# Antibody substitutions against an HMA domain

The starting design is an antibody Fv modelled against a helix and neighbouring loops of an HMA domain-containing protein from Pseudomonadota. All structures and binding effects described here are computed, and nothing has been measured.

Target: MKFHVPDMSCGHCTAAITKEIAVLDPAAKVSTDLDARTVEVTTSQTDGAVIEAIKSAGYEAAPI

Starting design: VH: QVQLVQSGAEVKKPGSSVKVSCKASGYTFDDYMYSWVRQAPGQGLEYLGIIEPDIGFTNYNEKFKGRVTITADKSTSTAYMELSSLRSEDTAVYYCARAPFTPYPRHEGFDVWGQGTMVTVSS VL: DVVMTQSPLSLPVTLGQPASISCRSSQSIVNTRGHTFLYWFQQRPGQSPRRLIYEVSNRASGVPDRFSGSGSGTDFTLKISRVEAEDVGVYYCMQDYFDPETFGQGTKLEIK

Folding the sequences together gives this model.
């Protein structure tokens, strides 16, 4: 699953988002692209749960 | 007492590698992220990268194109920076700095800095 | 990379007088919620950098209130209302909205 995160612009942002996704699912695989501002997540969790985890880091996310 | 204590000065030959340590004390190591910043003699500050030690997440300044590796050892509360394929222009003081892990919208920047480690690259 | 341009690069100031340091970013460092990721650091002679100001205008803990930050968009200013001898050093602005984080060239403040 893949999300656009408009305000994910630096290493601090990606670290915070990745950490909240790891709280949701420690087995999740997270890949980030700072140029595109996208997060790709491999997880058994739902899109909605991942969006809420990203929101817990303080970032808005939209499925793409 | 909150502090970051770095390893001592190093003299290296071109083409070799250096590994600098940054030991945290006075707080919980895993509650923070750790960045490395260098300063060439008489020059400004240059960001190298960051680690989140709880999950091992790293992000590097692309300028260093795989020459920099940042690691952390939670059991010793120590962050490390290794720079390989050293050149004379890598001569600098290398600083570690912690960044508070705070949820957006707060980016409080680098609040505590190590004392710096002089790395001299000369043939 | 976002280029941070400081002016002046050298700033001799009479003790007790105000000082002003400009920082310009090559592009906006404002996020979608209007937060601006601009920081000021002080480096005294022979010391590590010290955080002064975060997010344009917030003083870090222990920083005297004679230091203030302002600005928006791409134009930012650090002001010292009355320069003291302990203020000698180099001042850097930094942005951390875009990867990589980047610093200005530094402004060397001296007492004349």

Numbering is sequential along each chain and follows no antibody scheme. Binder residues are labelled heavy or light; all others belong to the target.

The heavy chain covers the helix from G11 to K19 and reaches A57, G58 and Y59 with CDR-H3. The light chain lies mainly along the loop containing D7 and S9. The starting design is the first running best.

## 1. Heavy Y104G

Heavy Y104, in CDR-H3, rests on G58 and Y59 and shares a backbone hydrogen bond with A57. What happens with heavy Y104G?

Prediction: The candidate ranks about the same, so the running best stays. Glycine loses the packing but keeps the backbone bond, suggesting that the ring adds little in this design.

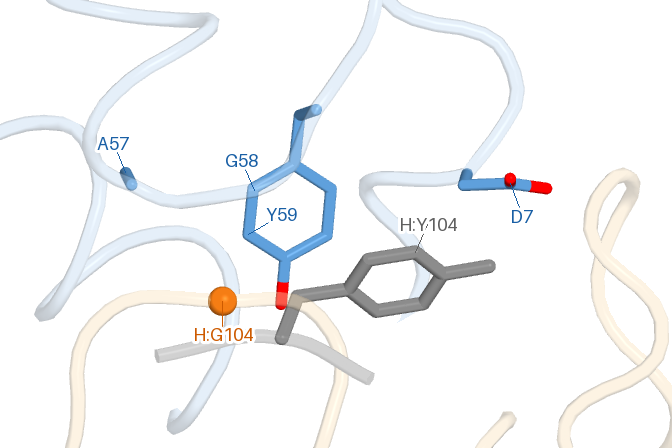
Heavy Y104G near target D7, A57, G58 and Y59, with the old side chain gray, the new one orange and target residues blue. Dashes in these pictures mark polar contacts in a single prediction; a bond that most other predictions lack is treated as absent in the text.

## 2. Heavy F57Y and light Y97F

Heavy F57, in CDR-H2, lies against T14, A15 and T18. Light Y97, in CDR-L3, contacts S9 and hydrogen-bonds to D7 and R37. What if the first gains a hydroxyl and the second loses one?

Prediction: The pair makes no clear difference and is not kept. Heavy Y57 gains a hydrogen bond to T14, while light F97 loses those to D7 and R37. The effects may cancel, or both may be small.

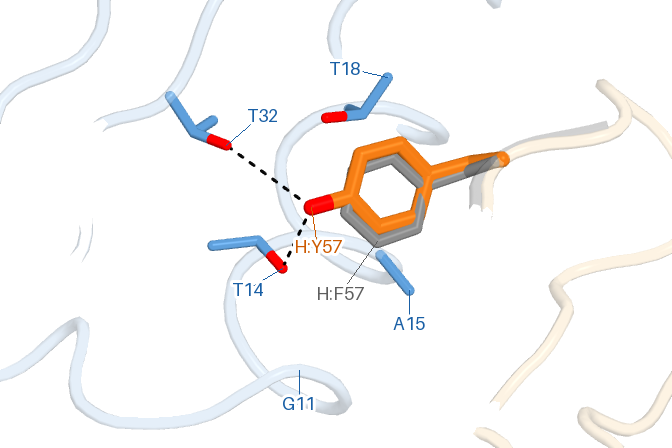
Heavy F57Y near target T14, A15 and T18.

## 3. Heavy F101V and light T32P

Heavy F101, in CDR-H3, leans on A16 and K19. Light T32, in CDR-L1, hydrogen-bonds to D7 through both backbone and side chain. How do valine and proline fare?

Prediction: The candidate ranks far worse and is dropped. Its placement on the target is too uncertain to describe contacts. Valine has less reach, and proline lacks both a hydroxyl and a backbone NH, so either could be responsible.

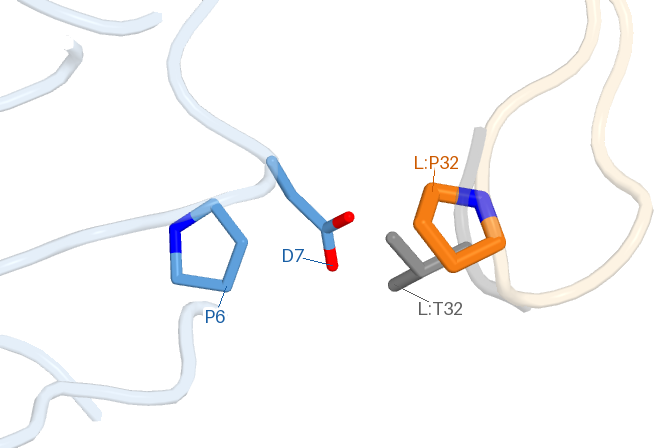
Light T32P near target P6 and D7.

## 4. Heavy E52F

Heavy E52, in CDR-H2, forms a salt bridge with K19. What does an uncharged ring do here?

Prediction: The substitution is predicted to be harmless, but brings no gain and is not kept. Heavy F52 rests on A15 and K19, and heavy F57 reaches G11, while heavy Y104 loses its bond to A57. The new packing may offset the lost polar contacts.

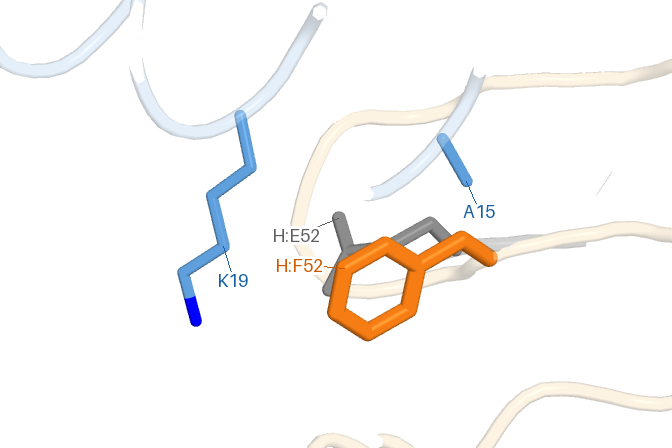
Heavy E52F near target A15 and K19.

## 5. Heavy H107Y and light D96G

Heavy H107, in CDR-H3, only grazes C10, H12, C13 and Y59. Light D96, in CDR-L3, just reaches C10. What follows when they become tyrosine and glycine?

Prediction: This candidate ranks better and becomes the running best. Heavy Y107 settles against H12, light G96 remains peripheral, and light D99 gains packing on C10, although heavy M33 loses it on A15. The larger ring, the room left by glycine, or both may improve the fit.

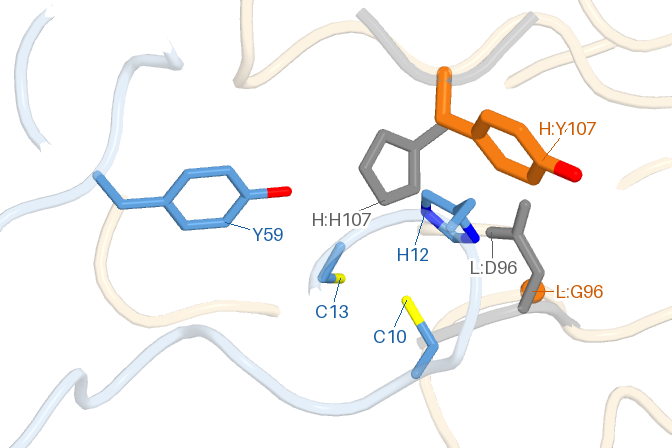
Heavy H107Y and light D96G near target C10, H12, C13 and Y59.

## 6. Heavy F57Y

Heavy F57 still lies along T14, A15 and T18. What does tyrosine do as the only change?

Prediction: The substitution is predicted to be helpful and is carried forward. The ring keeps its packing and adds a hydrogen bond to T14, the likely source of the gain. In candidate 2, the accompanying substitution or the different background may have masked this benefit.

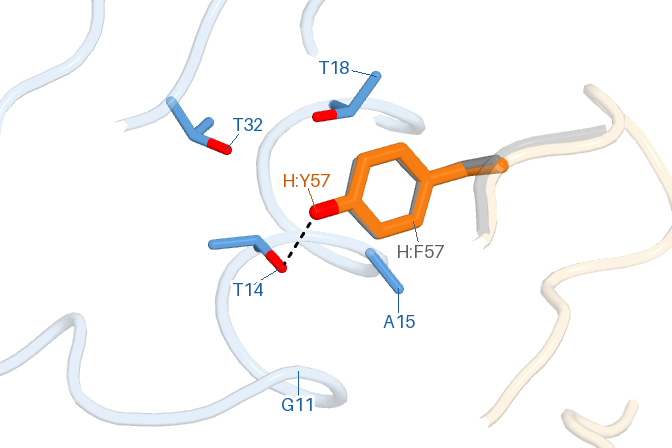
Heavy F57Y beside target G11, T14, A15 and T18.

## 7. Heavy F101Y and light E101H

Heavy F101 rests on A16 and K19, while light E101, in CDR-L3, brushes H12. How do tyrosine and histidine compare?

Prediction: Together they rank better, and both join the running best. Heavy Y101 keeps its packing and hydrogen-bonds to E20, while light H101 meets C10. Nearby, heavy M33 gains packing on A15 and A16, and light D99 bonds to the G11 backbone. Either substitution could account for the improvement.

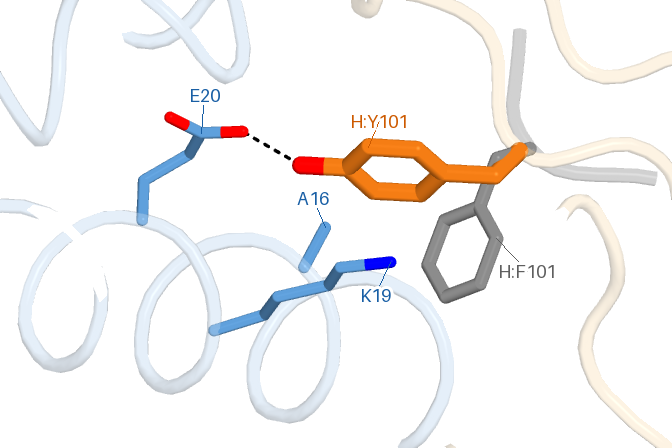
Heavy F101Y near target A16, K19 and E20.

## 8. Heavy I55Q and light D99M

Heavy I55, in CDR-H2, covers T18, K19 and A22. Light D99, in CDR-L3, touches C10 and L34 and bonds to the G11 backbone. What if they become glutamine and methionine?

Prediction: The pair is predicted to be very harmful and is dropped. Heavy Q55 retains only A22, and heavy Y57 loses T18. Light M99 keeps its packing but loses the G11 bond. Poorer nonpolar cover of the helix and the missing hydrogen bond are both plausible causes.

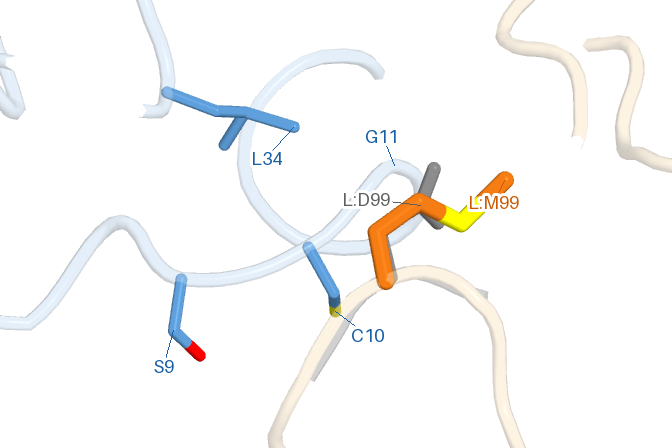
Light D99M near target S9, C10, G11 and L34.

## 9. Light T32K

Light T32 sits against D7 and hydrogen-bonds to it. What does a positively charged lysine do beside this aspartate?

Prediction: It ranks worse, so threonine stays. Lysine only skims P6 and D7, and the hydrogen bonds disappear. Light N31 also loses D7, and light Y97 loses its bond to R37. A short, well-placed donor seems to suit this position better than a long, charged one.

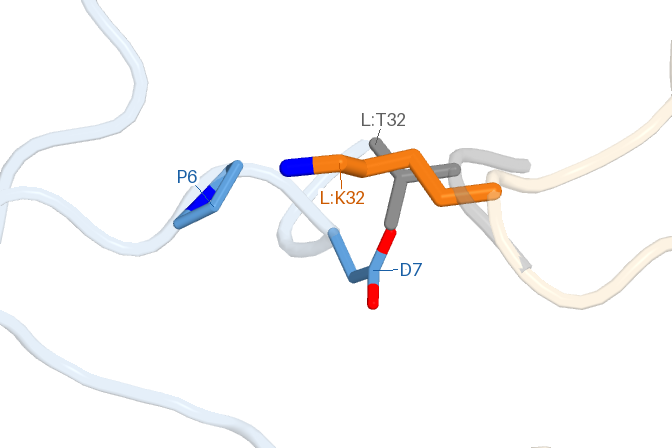
Light T32K near target P6 and D7.

## 10. Heavy Y57L and light R33H

Heavy Y57 spans T14, A15 and T18 and bonds to T14. Light R33, in CDR-L1, forms a salt bridge with D7 and bonds to the G58 backbone. How do leucine and histidine fare?

Prediction: The candidate ranks far worse and is set aside. Heavy L57 contacts only A15. Light H33 hydrogen-bonds to D7 but loses the salt bridge and the G58 bond. Neighbouring packing on G11 and L34 also slips. Reduced reach at either position could explain the drop.

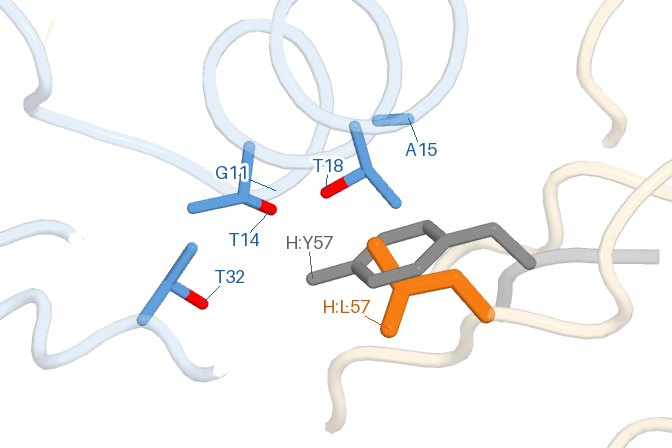
Heavy Y57L near target T14, A15 and T18.

## 11. Heavy P103A and light F98T

Heavy P103, in CDR-H3, has only glancing contact with S56 and A57, as does light F98, in CDR-L3, with S9, C10 and R37. What happens with alanine and threonine?

Prediction: These substitutions are predicted to be very harmful together, and neither is kept. Heavy A103 gains a backbone bond to G58 and light T98 grazes S9, but light D99 loses L34 and light H101 loses C10. The edited residues' own contacts do not explain the drop; the proline or phenylalanine may support loop shape.

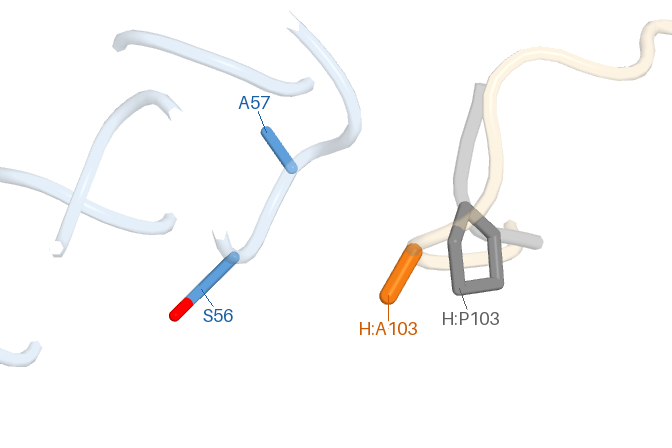
Heavy P103A near target S56 and A57.

## 12. Light Y97F

Light Y97 now hydrogen-bonds to R37, besides its packing and backbone bond with S9. What does removing its hydroxyl do?

Prediction: The rank is essentially unchanged, and tyrosine stays. Phenylalanine preserves the S9 contacts and gives up the R37 bond, which therefore appears dispensable.

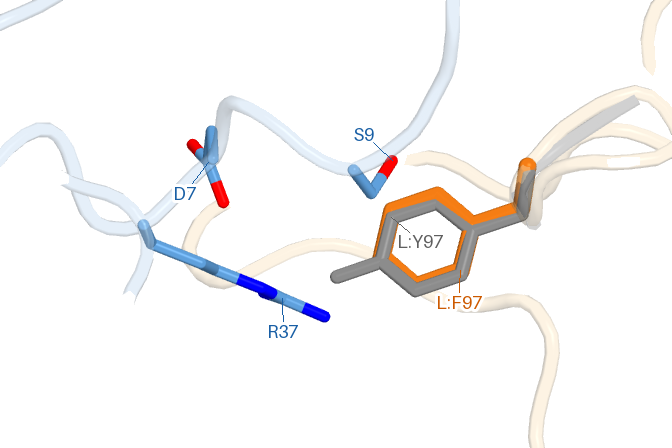
Light Y97F near target D7, S9 and R37.

## 13. Heavy E52D and heavy Y104G

Heavy E52 lies against K19 and forms a salt bridge with it. Heavy Y104 now rests on D7 as well as G58 and Y59, with its backbone bonded to A57. What if they become aspartate and glycine?

Prediction: The combination ranks far worse and is dropped. The salt bridge and backbone bond survive, but both positions lose their packing. Heavy M33 also loses A16, heavy I50 loses H12, and light R33 switches from D7 to E60. Each position tolerated a change earlier, so the cost may come from aspartate's shorter reach, the combined losses or the altered background.

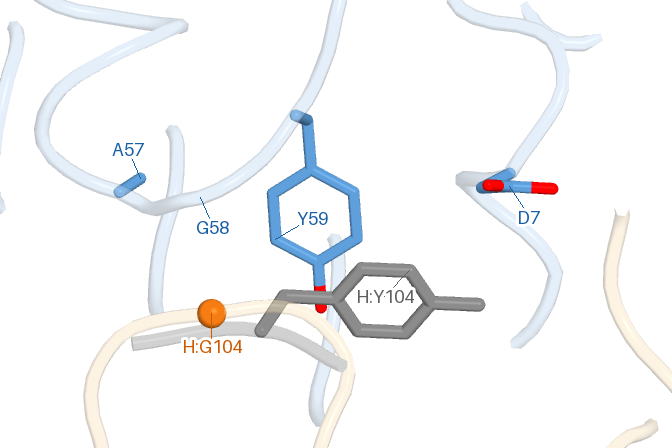
Heavy Y104G near target D7, A57, G58 and Y59.

## 14. Heavy M33F and heavy A99I

Heavy M33, in CDR-H1, contacts H12, A15 and A16. Heavy A99, in CDR-H3, makes no consistent contact with the target. How do the bulkier phenylalanine and isoleucine fare?

Prediction: The pair is predicted to be helpful and enters the running best. Heavy F33 covers the same residues, and heavy I99 just reaches H12. Heavy Y101 gains packing on E20, while heavy D54 loses it on K19. The added bulk may fill space against the helix, though the contributions cannot be separated.

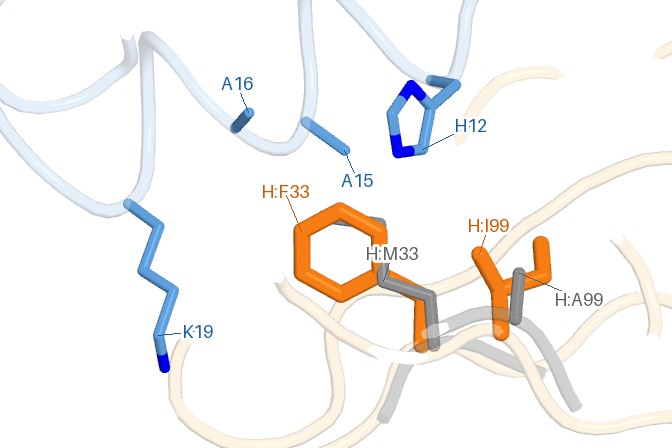
Heavy M33F and heavy A99I near target H12, A15, A16 and K19.

## 15. Heavy F33M and light H101D

Heavy F33 covers H12, A15 and A16, and light H101 rests on C10. What if methionine returns and the histidine becomes aspartate?

Prediction: This candidate ranks worse and is not kept. Heavy M33 only brushes H12 and A15, light D101 has no lasting target contact, and light D99 loses its G11 bond. Looser packing at either site may be responsible.

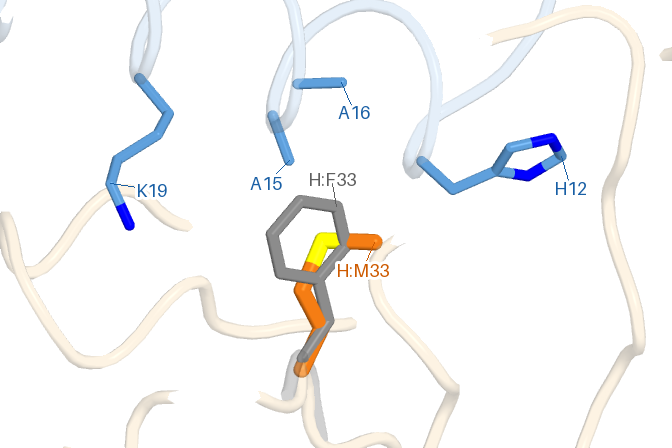
Heavy F33M near target H12, A15, A16 and K19.

## 16. Heavy I99S and heavy Y104G

Heavy I99 grazes H12, while heavy Y104 contacts D7, G58 and Y59 and bonds to the A57 backbone. What do serine and glycine do here?

Prediction: Together they are predicted to be harmful, so the running best stands. Heavy S99 loses touch with H12, heavy G104 lacks the ring's packing and bonds to S56 instead of A57, and heavy D54 loses its salt bridge with K19. Removing bulk may let CDR-H3 shift, but neither substitution is isolated in this background.

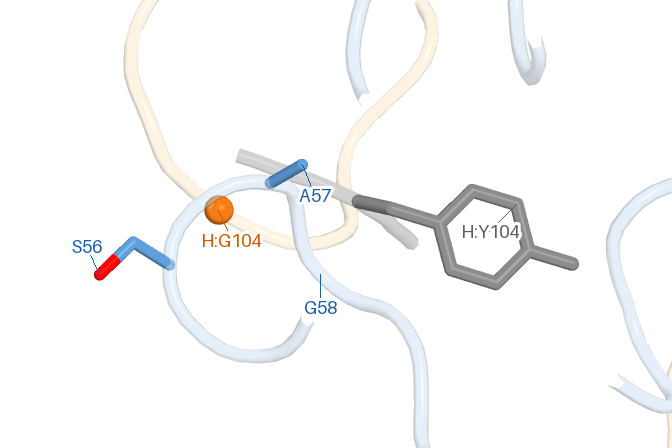
Heavy Y104G near target S56, A57 and G58, with the old binder laid onto the new pose.

## 17. Heavy I99V

Heavy I99 makes only faint contact with H12. How does valine, one carbon smaller, compare?

Prediction: Valine is predicted to be harmless but offers no gain, so isoleucine stays. It brushes H12 too, suggesting that either branched nonpolar side chain fits.

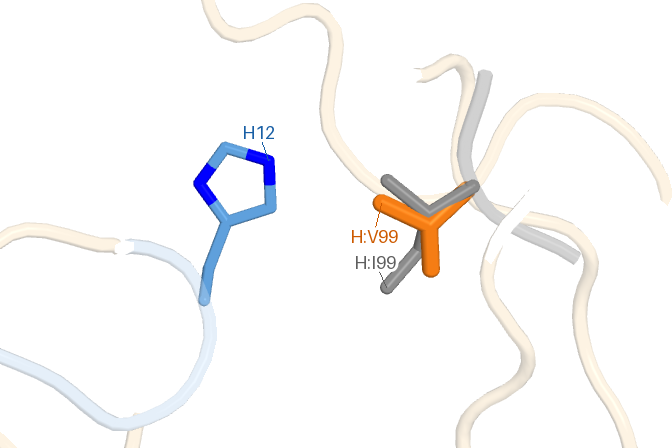
Heavy I99V near target H12.

## The final design and what the target favors

The overall best is candidate 14, which ranks far better than the start. It carries heavy M33F, F57Y, A99I, F101Y and H107Y, together with light D96G and E101H.

Final design: VH: QVQLVQSGAEVKKPGSSVKVSCKASGYTFDDYFYSWVRQAPGQGLEYLGIIEPDIGYTNYNEKFKGRVTITADKSTSTAYMELSSLRSEDTAVYYCARIPYTPYPRYEGFDVWGQGTMVTVSS VL: DVVMTQSPLSLPVTLGQPASISCRSSQSIVNTRGHTFLYWFQQRPGQSPRRLIYEVSNRASGVPDRFSGSGSGTDFTLKISRVEAEDVGVYYCMQGYFDPHTFGQGTKLEIK

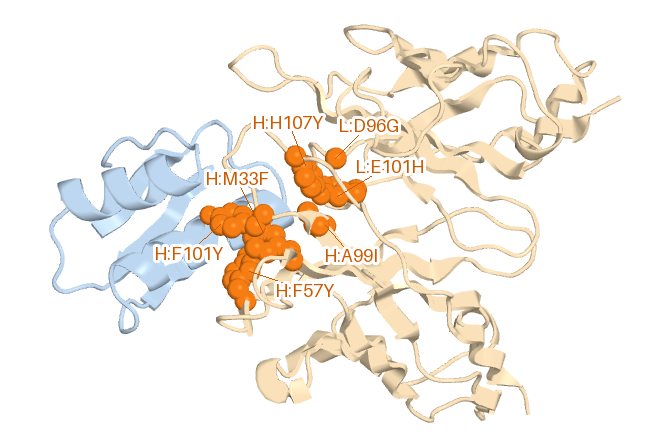
The whole final complex, with the target pale blue, the binder pale orange and side chains that differ from the start shown as orange spheres.

Along the helix, the predictions favor aromatic cover with hydroxyls placed near polar partners. Heavy F33 and heavy Y107 meet H12, heavy Y57 bonds to T14, and heavy Y101 bonds to E20. Of these, only heavy Y57 shows its benefit in isolation. Branched nonpolar residues suit heavy positions 55 and 99. Heavy E52 and heavy D54 pair with K19, although phenylalanine is tolerated at heavy 52 in the starting design.

Along the loop leading into the helix, the favored design uses a short hydrogen-bond donor at light 32 and arginine at light 33 to hold D7. A ring at light 97 rests on S9, with its hydroxyl optional. Aspartate at light 99 bonds to the G11 backbone, and histidine at light 101 lies against C10.

The predictions disfavor lysine at light 32. On the less direct evidence of paired substitutions, they also argue against shrinking the rings on the helix, swapping the polarity of heavy I55 and light D99, and trimming heavy Y104 along with heavy E52 or heavy I99. They favor keeping heavy P103 and light F98 as well, since residues with little direct contact may still position those that carry the interface.